The binder covered a patch of an AsnC/Lrp ligand binding domain-containing transcription regulator, where a loop bearing two leucines leads into a lysine-rich helix, beside neighbouring strands and a histidine-bearing loop.

Target sequence: MVKSCILVNCKLLKTKKVVDLAKKQPGVKQVFPVHGRWDIAISTDDLDLKSIAEIGMTIYKAEGVEIVETLVGYPEG

Starting antibody Fv: VH: QVQLVQSGAEVKKPGSSVKVSCKASGGSFSDYIYHWVRQAPGQGLEWMGGILPSRDSTDYNQRFKGRVTITADESTSTAYMELSSLRSEDTAVYYCARGGDSLPLLSLPVYWGQGTLVTVSS VL: DIVMTQTPLSLSVTPGQPASISCRSSQSLLDSFGNNNLHWYLQKPGQSPQLLIYFASNRASGVPDRFSGSGSGTDFTLKISRVEAEDVGVYYCMQDYETPYTFGQGTKLEIK

Backbone model:
Amino acid sequence: MVKSCILVNCKLLKTKKVVDLAKKQPGVKQVFPVHGRWDIAISTDDLDLKSIAEIGMTIYKAEGVEIVETLVGYPEG
Amino acid sequence: QVQLVQSGAEVKKPGSSVKVSCKASGGSFSDYIYHWVRQAPGQGLEWMGGILPSRDSTDYNQRFKGRVTITADESTSTAYMELSSLRSEDTAVYYCARGGDSLPLLSLPVYWGQGTLVTVSS
Amino acid sequence: DIVMTQTPLSLSVTPGQPASISCRSSQSLLDSFGNNNLHWYLQKPGQSPQLLIYFASNRASGVPDRFSGSGSGTDFTLKISRVEAEDVGVYYCMQDYETPYTFGQGTKLEIK
């Protein structure tokens, strides 16, 4: 079980629908729009790698999503 | 103070193109979304598309896809809308509008230019 | 596309009397943050549109408190408690829940 952060870029003005989708995914802790290189930042609960990948794939397939980057946390000691 | 100043009225023949400019002041040009909205005489408002200059990212109303190009020039703080293959039904006032200053208003047309009348006539 | 339907399309109001404008969307505008992505604009004669109400019920800067917005989901209302001469123009509801952004047909407000 590991923490993750999923970063998403969207086509212009598509962010609201992608946020809605992400908030519905099991294991997603927080979803918030960001202003910068990325459009959306997502934090997850502690999950296995398969569950994290499933969240990322679901978001990747959504209309308006251009990039999904999953950052898997190292276990704390 | 945010100001958007648009180019002057134009008269065009059917089949030609028009390029309307929108010069922005009173903020960091590249960090805001610039929308284009048109209004035919006596009619309502119609969103055409928008641009975020910092990413050179655009979105277009599908109704205009293929005829509308929205661009931005950061060095002059100016957004542009070009409409090609003009028809008489494209006669309208064309507005540019900038997003608000902060969330949640960033994607919402808040500051409007004065409008540019484009008349398409044989 | 989300269709926005306004009623009435025209109002003629005696100064000092209330006015009410309805806007209905073809789908819910309520997002997962609890915001209704429905906004009201006023276009006074010969002028550009100006933002009046955002997220259904918040007055934009400089808008008098006689203007109020309400509603949620698909049904929204703009109210003017006492119409003044400066309130004449065309009122549009607009959604930014998804692109293309779409406007209602407009409601023309006139003084009797």

All structures and binding outcomes here were computed predictions, not measurements. Numbering runs sequentially along each chain, not by an antibody scheme. Binder residues carry VH or VL, and residues without a prefix are the target's. Each design was made from and compared with the incumbent, the best design so far.

## Design 1

VH Arg55, which hydrogen-bonded to the Gly36 backbone and formed a salt bridge with Asp39, was mutated to Trp, as was VL Tyr101, which rested on Leu13. The pair was predicted to impair binding and was dropped. No reliable pose emerged, so lost charge pairing and excess bulk were only possible causes.

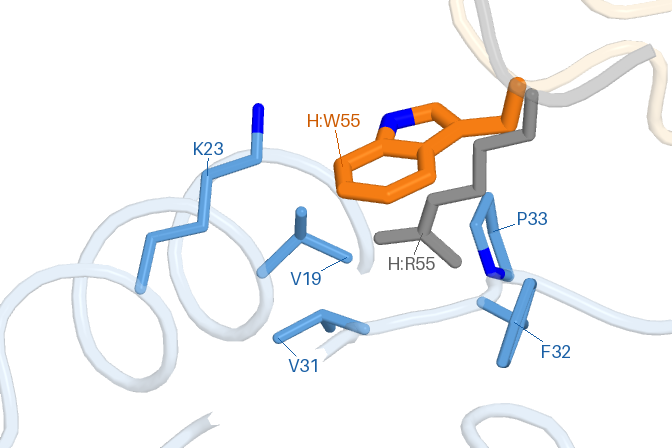
VH Arg55 to Trp, with the old binder overlaid on the new pose, the old side chain gray, the new orange, and target residues including Val19, Lys23 and Pro33 blue. Dashes in these pictures mark polar contacts in a single prediction; only those that persist from model to model count as bonds in the text.

## Design 2

VH Leu106 to Arg changed a CDR-H3 residue without a steady contact, and VH Ser107 to Asn one that grazed Leu13 and Lys16. Together they were expected to help, and this design became the incumbent. The asparagine packed against Leu13, while the arginine found no lasting partner. Either closer packing or an indirect effect on the loop could have contributed.

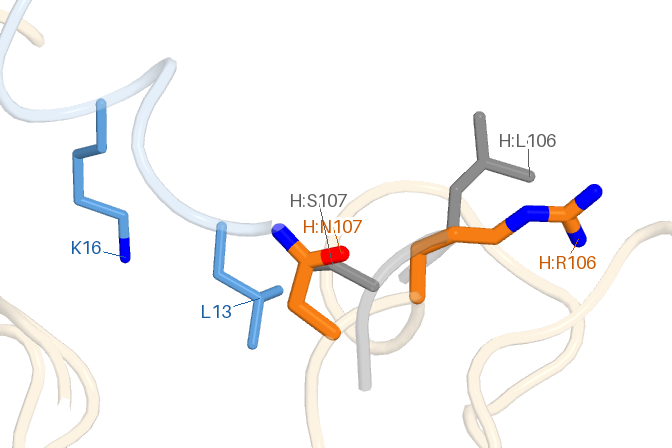
VH Ser107 to Asn and VH Leu106 to Arg, with Leu13 and Lys16.

## Design 3

VH Ser57, which brushed Leu12, became Gln, and VL Glu98, packed and salt-bridged to Lys17, became Asn. Predicted binding stayed about level, and neither was kept. The glutamine hydrogen-bonded to Glu66 and the Cys10 backbone, and VH Leu103 reached His35, but the asparagine hardly met Lys17. Gains and losses may have cancelled.

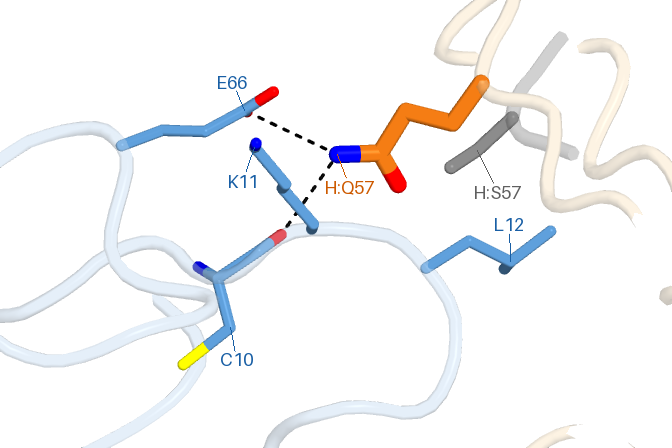
VH Ser57 to Gln, with Cys10, Lys11, Leu12 and Glu66.

## Design 4

This design combined VH Arg55 to Tyr, VL Phe33 to Trp and VL Tyr97 to Met. The arginine had paired with Asp39, the phenylalanine had covered Val19 and Pro33, and the tyrosine had lain against Lys17 while hydrogen-bonding to Asp20. The set was expected to hurt and was discarded. It gave no trustworthy pose, though removing two polar interactions was a plausible cost.

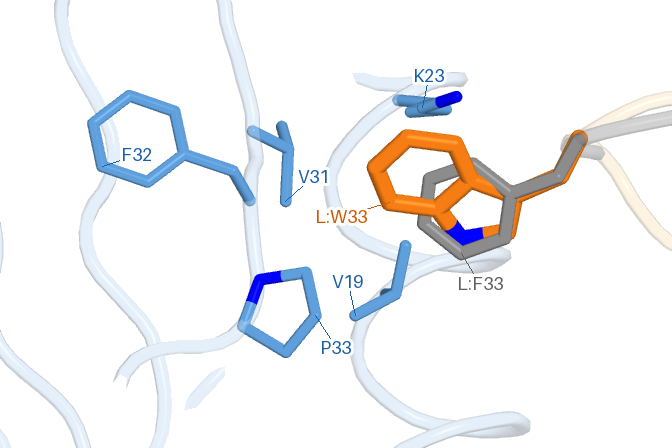
VL Phe33 to Trp, with Val19, Lys23 and Pro33.

## Design 5

VH Asp59 to Ile replaced a residue that touched Leu12 and formed a salt bridge with Lys14, while VL Tyr101 to Asp replaced a ring on Leu13. They were expected neither to help nor to hurt, so the incumbent stood. The isoleucine contacted both leucines, but the new aspartate had no steady partner and VL Glu98 stopped packing against Lys17. One hydrophobic contact was probably traded for another.

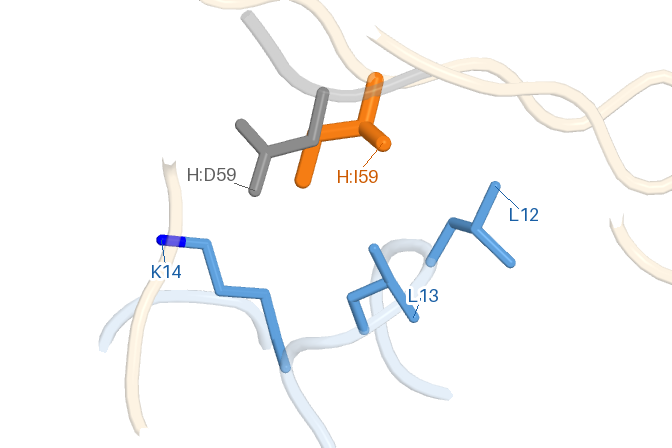
VH Asp59 to Ile, with Leu12, Leu13 and Lys14.

## Design 6

VH Gly50 to Ala and VH Ser57 to Met enlarged two CDR-H2 residues that only skimmed Leu12. This was predicted to improve binding, and both were carried forward. The alanine lightly touched Leu12 and Leu13, while the methionine lay against Lys11 and Leu12. Its flexible, nonpolar chain likely suited the leucine and the lysine's hydrocarbon stem.

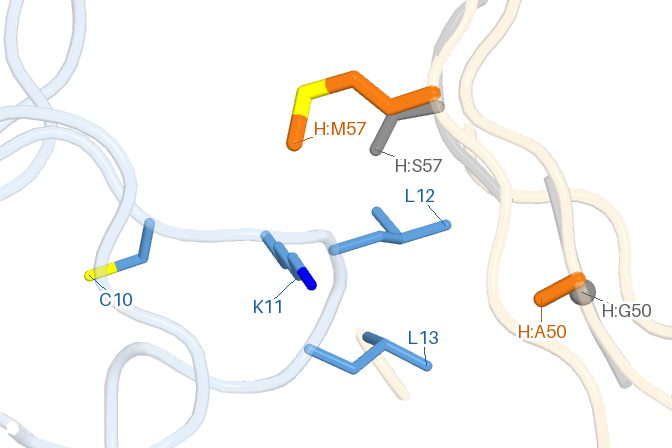
VH Ser57 to Met and VH Gly50 to Ala, with Lys11, Leu12 and Leu13.

## Design 7

VH Leu52, resting on Leu12, was mutated to Phe, and VH Arg55, the partner of Asp39, to Gln. The combination was predicted to impair binding and was set aside. As with the earlier replacements of this arginine, no dependable pose resulted. That suggested its salt bridge mattered, although it was never mutated alone.

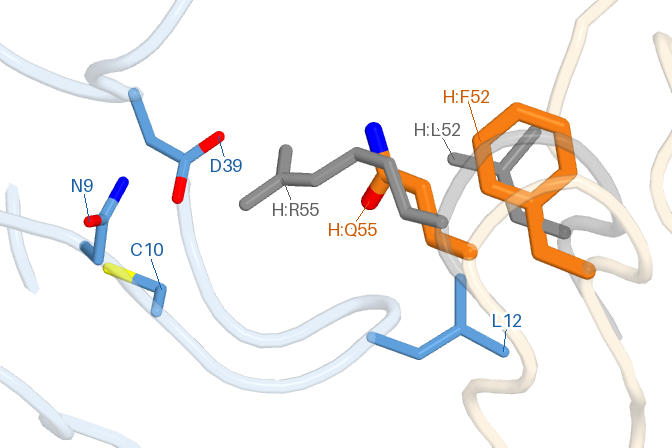
VH Arg55 to Gln and VH Leu52 to Phe, with Asn9, Leu12 and Asp39.

## Design 8

VL Ser32 to Glu altered a CDR-L1 residue that packed against Asp20 and Lys23 and hydrogen-bonded to Asp20 through backbone and side chain. The mutation was expected to help and entered the incumbent.

The pose shifted, leaving the glutamate just within reach of Lys24. VH Asp31 gained packing on His35, VH Ile33 reached Leu13, and VH Arg55 hydrogen-bonded to Asn9. VH Leu52 and VH Asp59 eased off Leu12, and the latter lost its salt bridge to Lys14. Repulsion from Asp20 may have favored the new placement, with the benefit arising elsewhere.

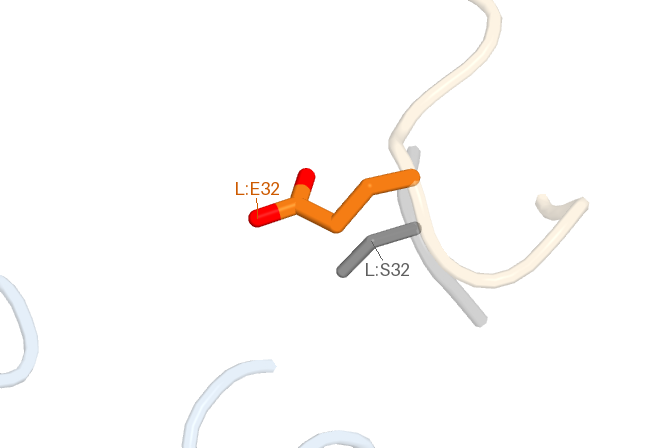
VL Ser32 to Glu, with the old binder overlaid on the new pose and no target residue near enough to draw.

## Design 9

VH Asp31 to Asn, VH Pro104 to Glu and VH Asn107 to Ser came together. The old residues had, respectively, leaned on His35, grazed Lys16, and packed against Leu13 while hydrogen-bonding to its backbone. Binding was predicted to improve, and all three were kept. Those contacts persisted apart from the hydrogen bond, and framework VH Trp47 gained packing on Leu13. Glutamate might have suited the positive helix, but the contacts did not single out a cause.

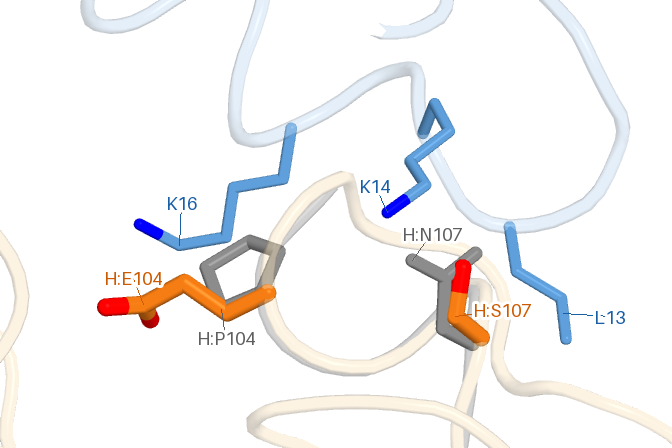
VH Asn107 to Ser and VH Pro104 to Glu, with Leu13, Lys14 and Lys16.

## Design 10

VH Ala50, in faint contact with Leu12, and VH Ser107, set against Leu13, both became Gly. Little change in binding was predicted, and the incumbent remained. The glycines only brushed their respective leucines, while VH Asp59 regained packing on Leu12. Neither small side chain seemed essential.

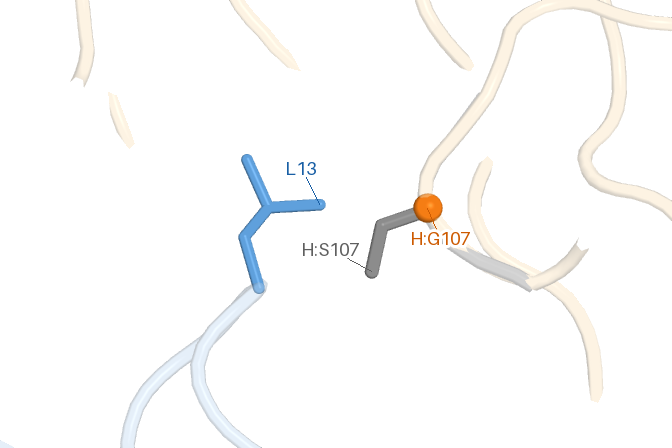
VH Ser107 to Gly, with Leu13.

## Design 11

VH Leu52, by now scarcely touching Leu12, was mutated to Phe alone. This was predicted to impair binding severely, so the leucine stayed. The ring only skimmed Leu12 and Asp39. VH Arg55 gained packing on Asn9 and VH Arg106 on Thr15, but VH Leu103 lost Pro33. The larger ring may have disturbed the fit without making a firm contact itself.

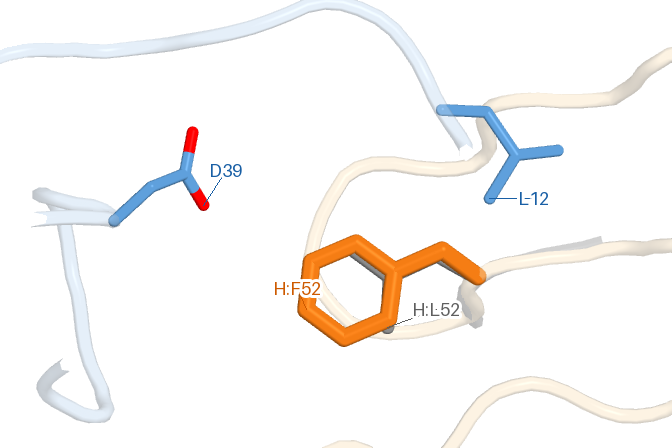
VH Leu52 to Phe, with Leu12 and Asp39.

## Design 12

VH Asn31 to Tyr changed a residue lying against His35, and VL Asn35 to Trp one hydrogen-bonded to Asp20. The mutations were expected to hurt and were not retained. Both interactions survived, and the tryptophan added packing on Lys16, so the contacts left the result unexplained.

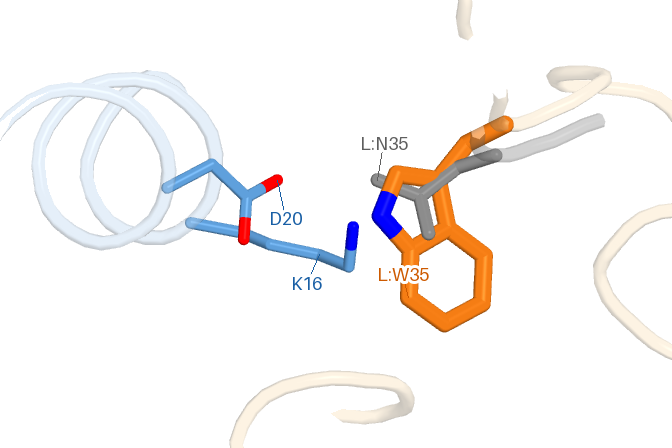
VL Asn35 to Trp, with Lys16 and Asp20.

## Design 13

VH Asn31, on His35, became Ser, and VH Leu103, nestled among Thr15, Lys16, Val19 and Pro33, became Met. Expected to hurt greatly, the pair was dropped. The methionine kept the same neighbours, and the serine added a hydrogen bond to His35. VH Arg55 exchanged its Asn9 hydrogen bond for packing and gained a salt bridge to Glu66, while VH Glu104 settled against Lys16. These contacts offered no clear explanation, though branched leucine may have fitted better than flexible methionine.

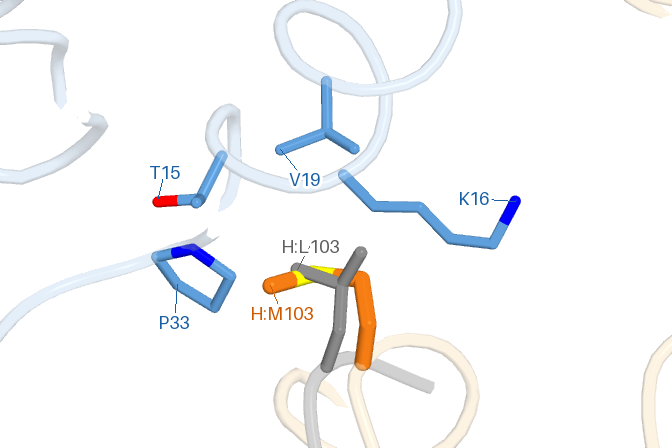
VH Leu103 to Met, with Thr15, Lys16, Val19 and Pro33.

## Design 14

VH Ala50 to Gly, at the fringe of Leu12, accompanied VL Phe33 to Leu, where the ring now covered Asp20, Leu21 and Lys24. They were predicted to impair binding sharply, and the incumbent held. The glycine still grazed Leu12. The leucine kept the ring's partners, added Lys17 and made a backbone hydrogen bond to Lys24. VH Glu104 packed against Lys16, and VL Asp31 left the like-charged Asp20.

These apparent gains did not explain the outcome. Since the glycine had been tolerated in design 10, losing the broad aromatic face was the likelier cause.

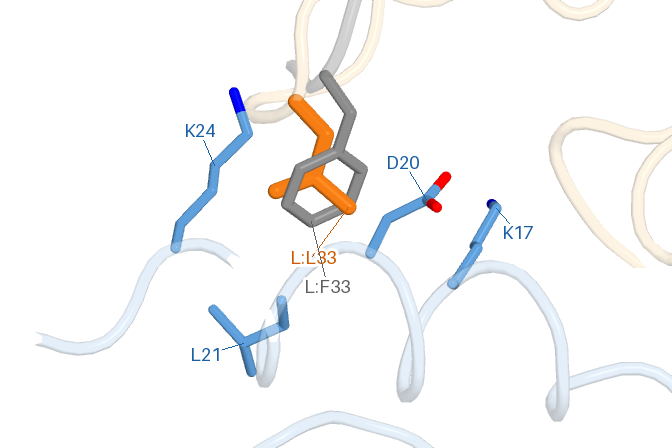
VL Phe33 to Leu, with Lys17, Asp20, Leu21 and Lys24.

## Design 15

VL Asn35 to Gln lengthened a hydrogen-bond partner of Asp20, and VL Phe55 to Glu replaced a CDR-L2 ring lying on Lys16. This design was expected to hurt binding badly and went no further. The glutamine made only glancing contact with Lys16 and Asp20, while the glutamate formed a salt bridge with Lys16. That pairing probably could not repay the lost packing and hydrogen bond.

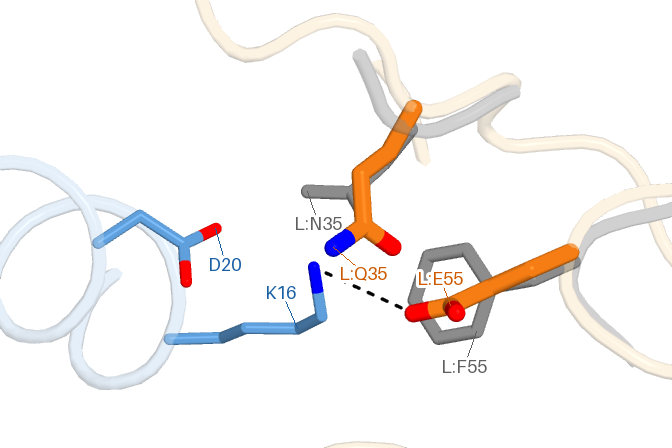
VL Asn35 to Gln and VL Phe55 to Glu, with Lys16 and Asp20.

## Design 16

VH Ser107, against Leu13, was mutated to Trp, and VL Tyr97, by now just brushing Lys17, to Gln. The two were predicted to impair binding strongly and were discarded. The tryptophan spanned Leu13, Thr15 and Lys16, and the glutamine hydrogen-bonded to Lys17. Other VH residues gained contacts with His35, Leu12 and Leu13, but VH Leu103 lost Thr15 and Lys16, suggesting that the indole had crowded it out.

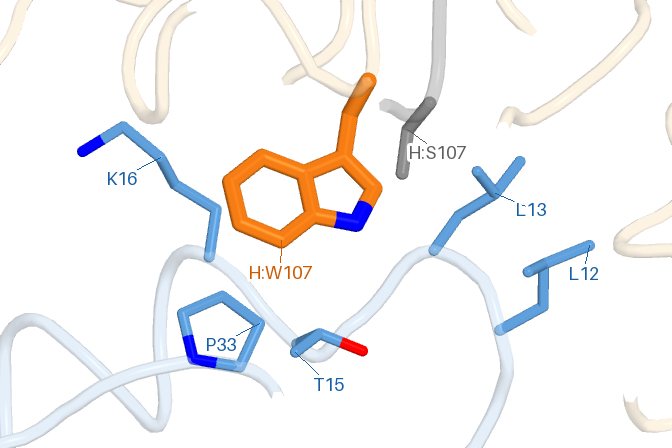
VH Ser107 to Trp, with Leu13, Thr15, Lys16 and Pro33.

## The best design and what the target favored

Design 9 was the best overall, predicted to improve binding greatly over the start, with moderate confidence in its interface. It carried VH Asp31 to Asn, VH Gly50 to Ala, VH Ser57 to Met, VH Pro104 to Glu, VH Leu106 to Arg and VL Ser32 to Glu.

Final sequence: VH: QVQLVQSGAEVKKPGSSVKVSCKASGGSFSNYIYHWVRQAPGQGLEWMGAILPSRDMTDYNQRFKGRVTITADESTSTAYMELSSLRSEDTAVYYCARGGDSLELRSLPVYWGQGTLVTVSS VL: DIVMTQTPLSLSVTPGQPASISCRSSQSLLDEFGNNNLHWYLQKPGQSPQLLIYFASNRASGVPDRFSGSGSGTDFTLKISRVEAEDVGVYYCMQDYETPYTFGQGTKLEIK

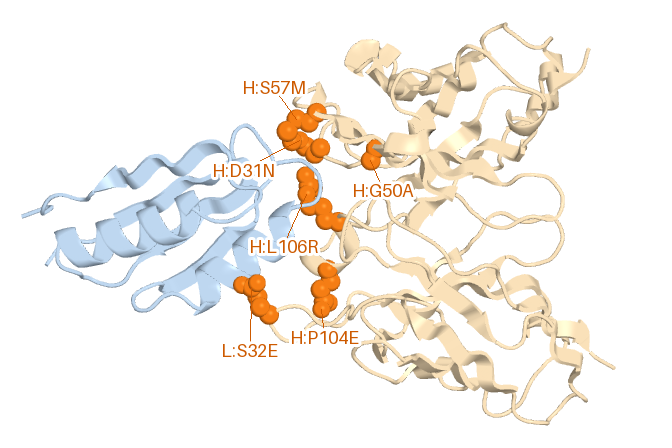
The final complex, with the target pale blue, the binder pale orange and side chains that differ from the start as orange spheres.

The predictions favored hydrophobic cover for Leu12 and Leu13, supplied by VH Ile33, VH Trp47, VH Met57 and VL Tyr101. Along the helix, they favored branched VH Leu103 reaching across to Pro33, aromatic rings at VL Phe33 and VL Phe55, and the short amide of VL Asn35 facing Asp20. VH Arg55 provided a positive partner for Asp39 and a hydrogen bond to Asn9, while VH Asn31 and VH Tyr32 covered His35. VL Glu32 was preferred to serine, apparently through its effect on the pose.

The predictions argued most directly against Phe in place of VH Leu52. Combined mutations also warned against replacing VH Arg55 or VH Leu103, putting a bulky ring at VH Ser107, enlarging VL Asn35, or giving up the VL rings on the helix. Extra contacts alone were a poor guide to predicted binding.